Student: How can a small binder hold a mostly helical surface that mixes greasy side chains with charged and polar ones? The target is Cx9C motif-containing protein 4, from rosids.

Target sequence: MARQESKEPCKKEACNIQACLSKNNFLPQKCWKVIEQLQACCEKCTYNSTHCASVSGLLKQKPK

Starting binder, 84 residues: SLFNLSGLSKKQQKIALEFEKKFEKIIEKVLKENKGESKEKIKQIIKKEGKELLAEMFKEDEDDDDFFDLMLTMIDFMIAMQVQ

In silico complex, binder last:
């Protein structure tokens, strides 16, 4: 039987990014720390969260 | 697609892809129609119209708690990625 998902991990981290973007006029460069926190959470749960759908697009905006 | 939707059901993937497509057109329209407005105002208009589009697409009993919250965050993420 496949594992049932009853509670999504990483929801708090996704909410933190949304809050940061809203506070900073939607500028992702001011929010890299919280975006990276979502990435770390997604790696921990092997991307087994609906909230991990967004992180790849946001990371593409980051200059290295 | 700007997002990795593989964790969503087939129905949810369809909704999210359709929303992304339609919202990108809304962003283009608002930018063209409001060139004289401040960027802060333009982003507020885009966010309002994104919420309205989402409400229209969720008129049926689409009430998956995490999916709706994901779609709300997608509005802010798309503004951040496409409106500079």
């Amino acid at each position: 039987m496949a594992r049932q998902e009853s509670k999504e991990p990483c929801k708090k981290e996704a909410c933190n990014i949304q809050a940061c973007l809203s506070k900073n006029n939607f500028l992702p460069q001011k929010c890299w720390k919280v975006i990276e926190q979502l990435q770390a959470c997604c790696e921990k749960c092997t991307y087994n969260s609906t909230h991990c759908a967004s992180v790849s697009g946001l990371l593409k905006q980051k200059p290295k | 697609s700007l997002f990795n939707l593989s964790g969503l059901s087939k129905k949810q993937q369809k909704i999210a892809l359709e929303f992304e497509k339609k919202f990108e057109k809304i962003i283009e329209k608002v930018l063209k129609e409001n060139k004289g407005e401040s960027k802060e105002k333009i982003k507020q208009i885009i966010k309002k119209e994104g919420k309205e589009l989402l409400a229209e697409m969720f008129k049926e009993d689409e009430d998956d708690d995490d999916f709706f919250d994901l779609m709300l965050t997608m509005i802010d993420f798309m503004i951040a990625m496409q409106v500079q």

Tutor: It has to cover the greasy parts without stranding polar groups. Every structure and binding change here is a computed prediction, not an observation.

Student: The first step is N4->I + L8->T, in a binder loop. N4 makes a backbone hydrogen bond with target A53, and L8 rests on target T50. What's the likely effect?

Tutor: Likely a loss in binding. T8 still meets T50, but I4 loses the hydrogen bond, and binder F3 leaves A53. The loop may sit less well, though neither change is tested alone. We keep the starting design.

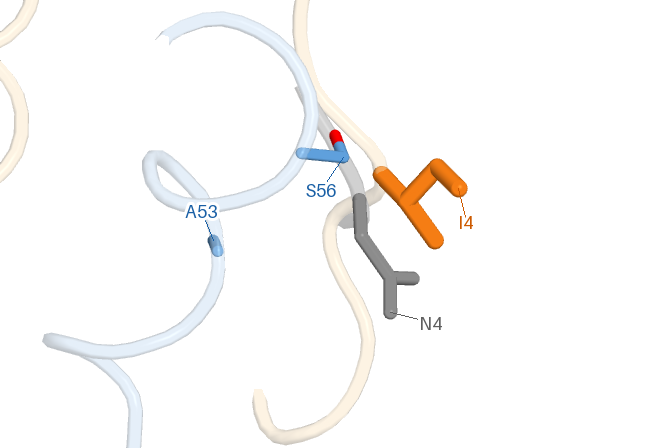
N4->I near target A53 and S56, with the old side chain gray, the new one orange and target residues blue. Each close-up shows one of several predicted models, with close polar atoms joined by dashes; the description keeps to bonds found in a majority of the models.

Student: Characterise D69->F + F77->L, in binder helix 3. D69 forms a salt bridge with target K11, and F77 contacts target I17, L21, S54 and L58.

Tutor: Favourable: predicted binding improves. F69 spreads over target K11, A14, C15, Q18 and H51, with a backbone hydrogen bond to Q18, while L77 meets G57, L58 and Q61. Broader coverage may outweigh the lost salt bridge, but the credit belongs to the pair. This becomes the current lead.

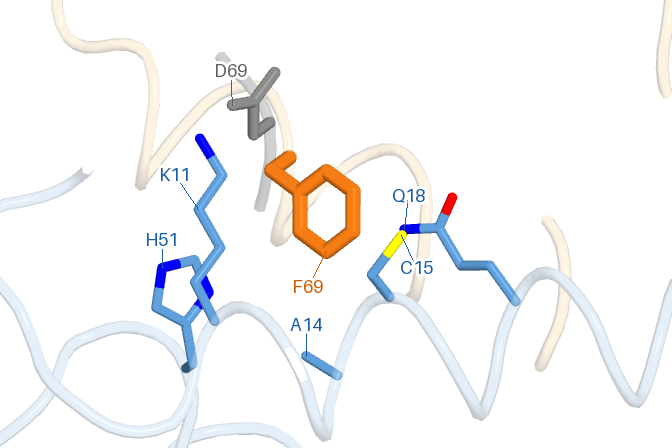
D69->F with target K11, A14, C15, Q18 and H51.

Student: L70, in helix 3, lies against target T50 and A53. Would L70->I loosen the grip?

Tutor: Yes, the predicted grip loosens sharply. I70 keeps only T50, and other contacts vanish, including F69's hydrogen bond. Isoleucine branches nearer the backbone than leucine, which may unseat the helix. L70 stays.

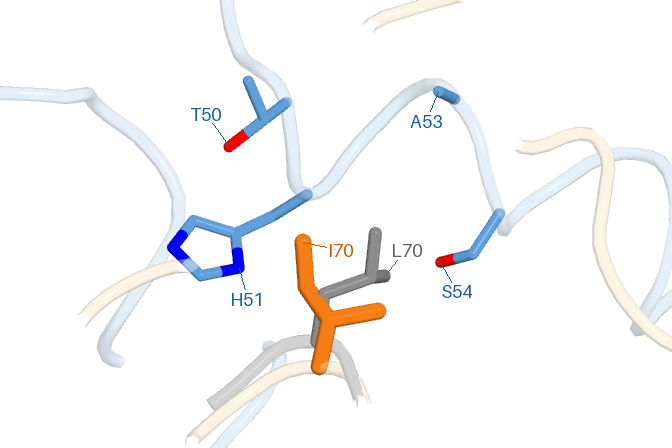
L70->I with target T50, H51, A53 and S54.

Student: What happens with L70->T + L77->K? Those leucines cover the target's T50 and A53, and its G57, L58 and Q61, respectively.

Tutor: Predicted binding gets far weaker, and no reliable bound arrangement emerges. Swapping two greasy contacts for a polar group and a charge is plausibly costly, but I can't divide the blame. Both leucines stay.

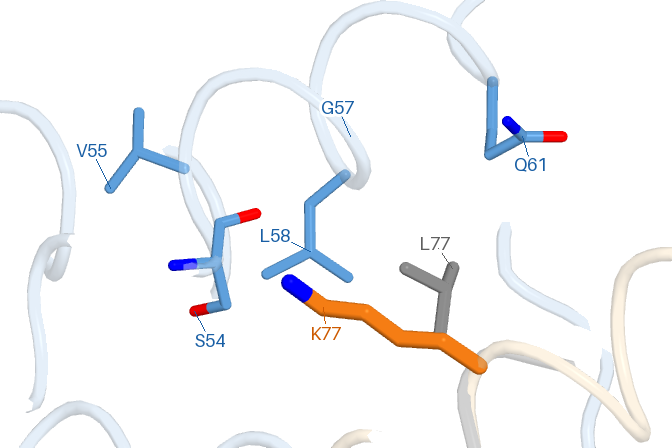
L77->K, overlaid on the earlier design's pose, with target S54, V55, G57, L58 and Q61.

Student: D76, in helix 3, touches target F26. What's the likely effect of D76->N?

Tutor: Likely a loss in binding. N76 reaches target L21 as well as F26, so the contacts don't explain the drop. We keep D76.

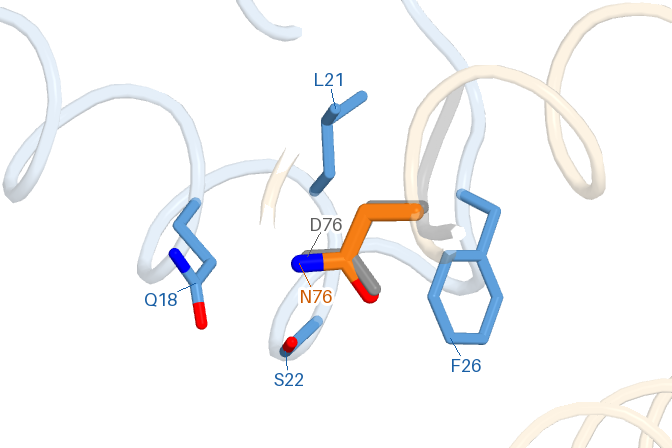
D76->N with target Q18, L21, S22 and F26.

Student: Characterise F3->I + D76->P. The loop's F3 sits on target A53 and S54, and D76 on F26.

Tutor: Unfavourable: modelled binding suffers. I3 keeps both partners and P76 meets target Q18, L21 and F26, but binder A80 loses F26. Proline may distort the helix, although I3 could also contribute. Neither is kept.

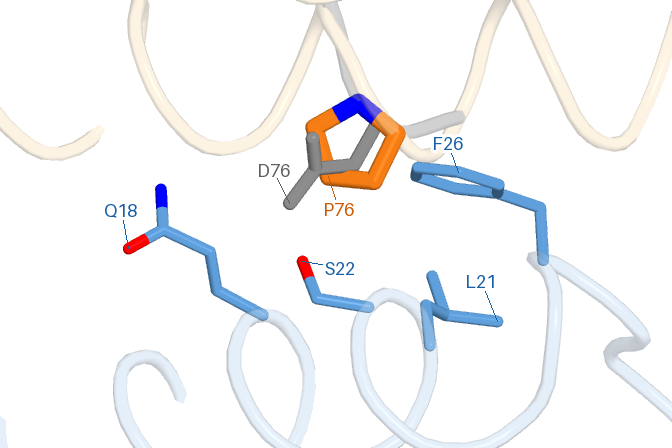
D76->P with target Q18, L21, S22 and F26.

Student: E49, in helix 2, has no lasting target contact. Would E49->Q cost any grip?

Tutor: No, the expected grip stays about the same. Q49 also finds no steady partner, so the charge probably matters little there. The current lead stands.

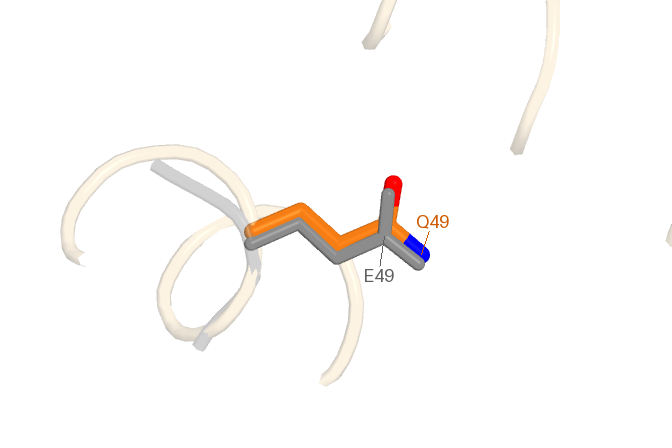
E49->Q, with no target residue close enough to draw.

Student: F67, in helix 3, only grazes target T50. What happens with F67->H?

Tutor: Predicted binding gets weaker. H67 grazes T50 too, and binder F69 picks up target M1. These contacts offer no clear reason for the loss, and F67 stays.

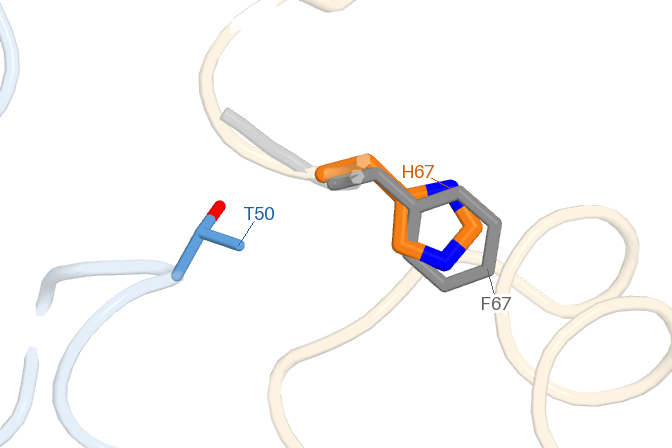
F67->H beside target T50.

Student: K43, in helix 2, touches target N25 and F26 and hydrogen-bonds to N25's backbone. What's the likely effect of K43->E?

Tutor: Likely a loss in binding. E43 retains only F26. Glutamate cannot donate a hydrogen bond as lysine does, and binder K39 bonding to N25 instead apparently doesn't compensate. We keep K43.

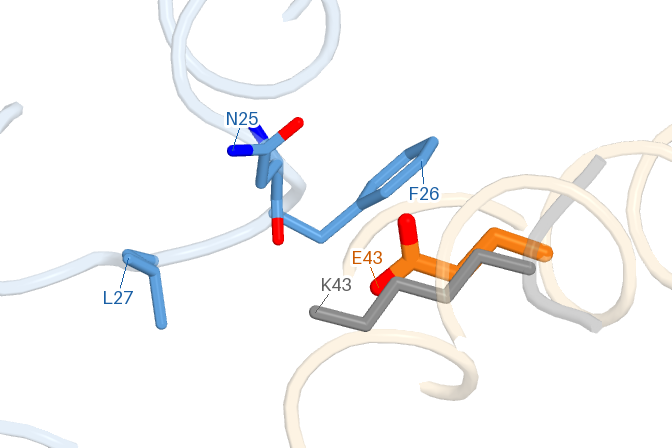
K43->E with target N25, F26 and L27.

Student: Characterise L72->V + L77->V. In helix 3, L72 brushes target Q18, while L77 covers G57, L58 and Q61.

Tutor: Neutral: computed binding is essentially unaltered. V72 settles against Q18, while V77 keeps only L58. A gain might offset a loss, or both may matter little. The current lead stands.

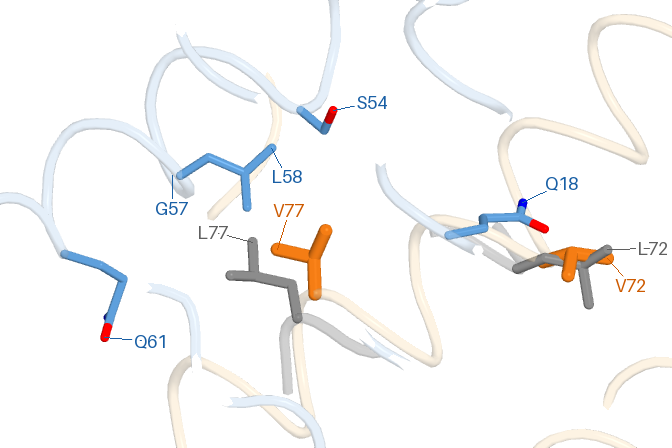
L77->V + L72->V with target Q18, S54, G57, L58 and Q61.

Student: With D76 resting on target F26, would D76->Y loosen the grip?

Tutor: No, the modelled grip is about the same. Y76 covers target Q18, L21 and F26 for no net benefit, though the tie suggests a negative charge isn't essential here. D76 remains.

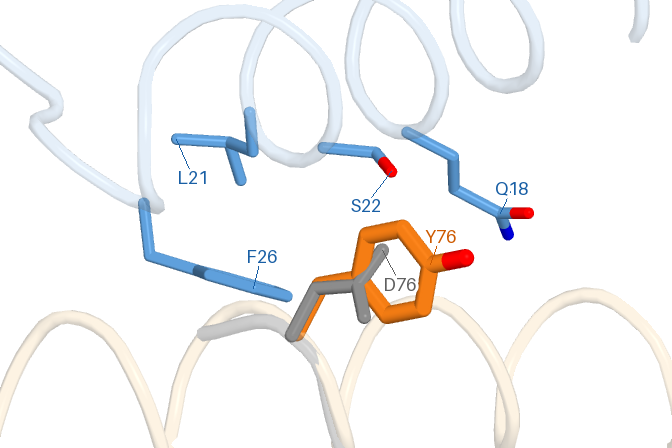
D76->Y with target Q18, L21, S22 and F26.

Student: A80, in helix 3, touches target F26 and P28. What happens with A80->I?

Tutor: Predicted binding improves. I80 keeps both and adds target L21 and Q61. Binder D76 also reaches L21, though Q84 loses its hydrogen bond to F26's backbone. The larger greasy side chain probably fills space that alanine leaves open. This is now the current lead.

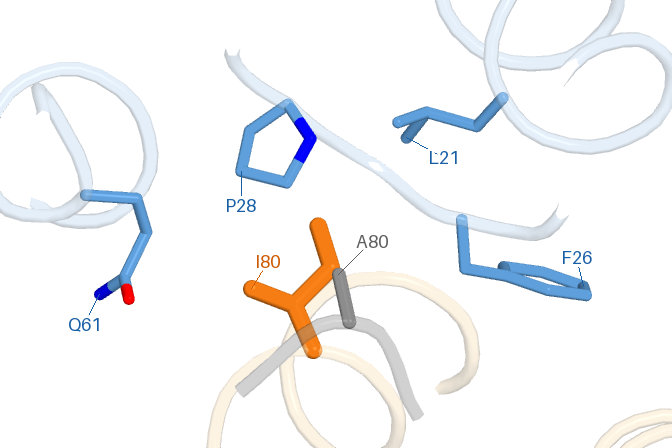
A80->I with target L21, F26, P28 and Q61.

Student: D76 now touches target L21 and F26. What's the likely effect of D76->V?

Tutor: Likely a loss in binding. V76 keeps both partners, and binder K47 and L72 gain hydrogen bonds to target S22 and Q18, respectively. None of that accounts for the decline. We keep D76.

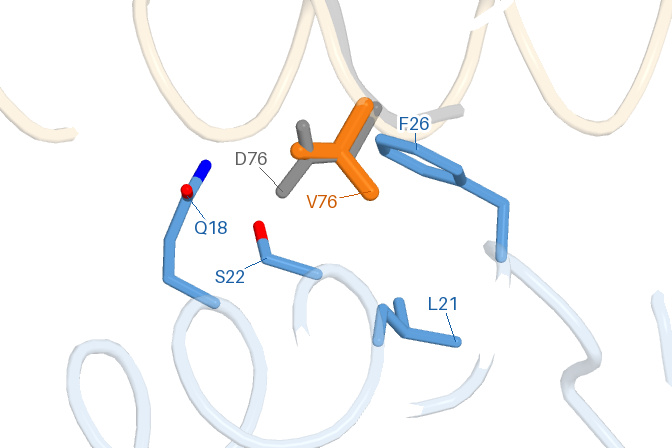
D76->V with target Q18, L21, S22 and F26.

Student: Characterise F67->L, where the ring makes only glancing contact with target T50.

Tutor: Unfavourable: expected binding suffers. L67 still skims T50 and binder L8 gains contact there, but F69 loses target A14, Q18 and H51. Since histidine also fares worse, F67 may support the binder's own packing. It stays.

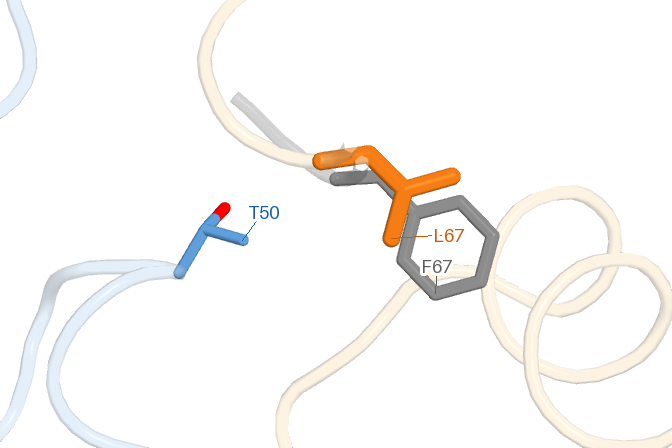
F67->L beside target T50.

Student: The loop's L2 just brushes target G57. Would L2->M cost any grip?

Tutor: No, the predicted grip hardly shifts. M2 skims target S56 and G57, and binder F69 picks up target M1. The position seems too peripheral to matter much, so L2 stays.

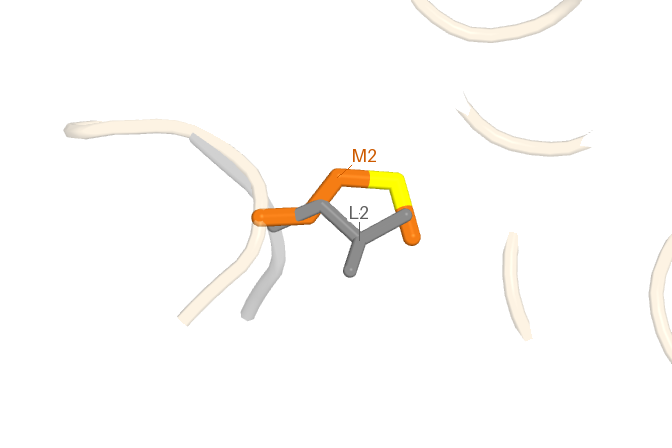
L2->M, with no target residue close enough to draw.

Student: F69 covers target K11, A14, C15, Q18 and H51, with a backbone hydrogen bond to Q18. What happens with F69->N?

Tutor: Predicted binding improves. N69 gives up A14 and C15, but keeps K11, H51 and the backbone bond, and adds another hydrogen bond to Q18. A neutral amide may suit these polar neighbours better than a ring does. This becomes the current lead.

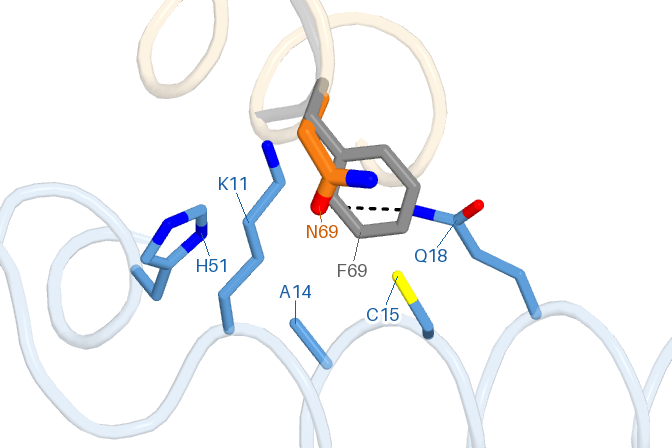
F69->N with target K11, A14, C15, Q18 and H51.

Student: Which design comes out best overall?

Tutor: That one, carrying D69->N + F77->L + A80->I relative to the start. Its predicted binding is far better, and its modelled interface is confident.

Final binder: SLFNLSGLSKKQQKIALEFEKKFEKIIEKVLKENKGESKEKIKQIIKKEGKELLAEMFKEDEDDDDFFNLMLTMIDLMIIMQVQ

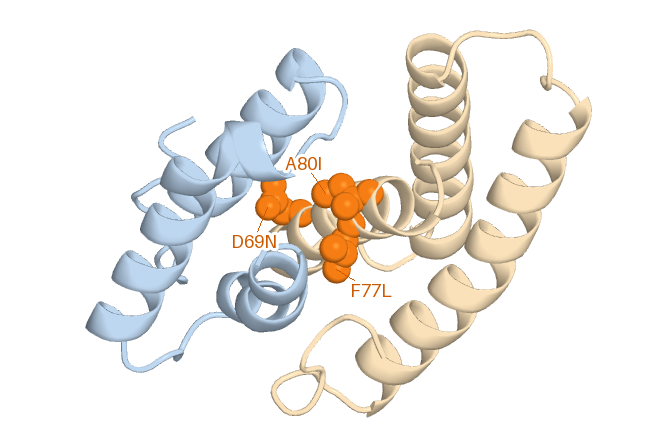
The whole final complex, with the target pale blue, the binder pale orange and side chains that differ from the start as orange spheres.

Student: So what does this target want from a binder?

Tutor: The predictions favor an interface carried by helix 3, with greasy and polar side chains in distinct places. They favor leucine at 70 against target T50, A53 and S54, and isoleucine at 80 against L21, F26, P28 and Q61. Leucine suits 77, near target G57 and Q61, though it is never tested alone. Facing target Q18, they favor the hydrogen-bonding N69, with binder T73 bonding there too.

Around that core, they favor keeping K43 for target N25's backbone, the F3 and N4 loop at target A53, and F67 despite its slight contact. At 76, nothing tried beats aspartate, and only tyrosine matches it.

Avoid branching next to the backbone at 70, making 70 and 77 polar together, and reversing the charge at 43. Extra contacts alone don't ensure better predicted binding.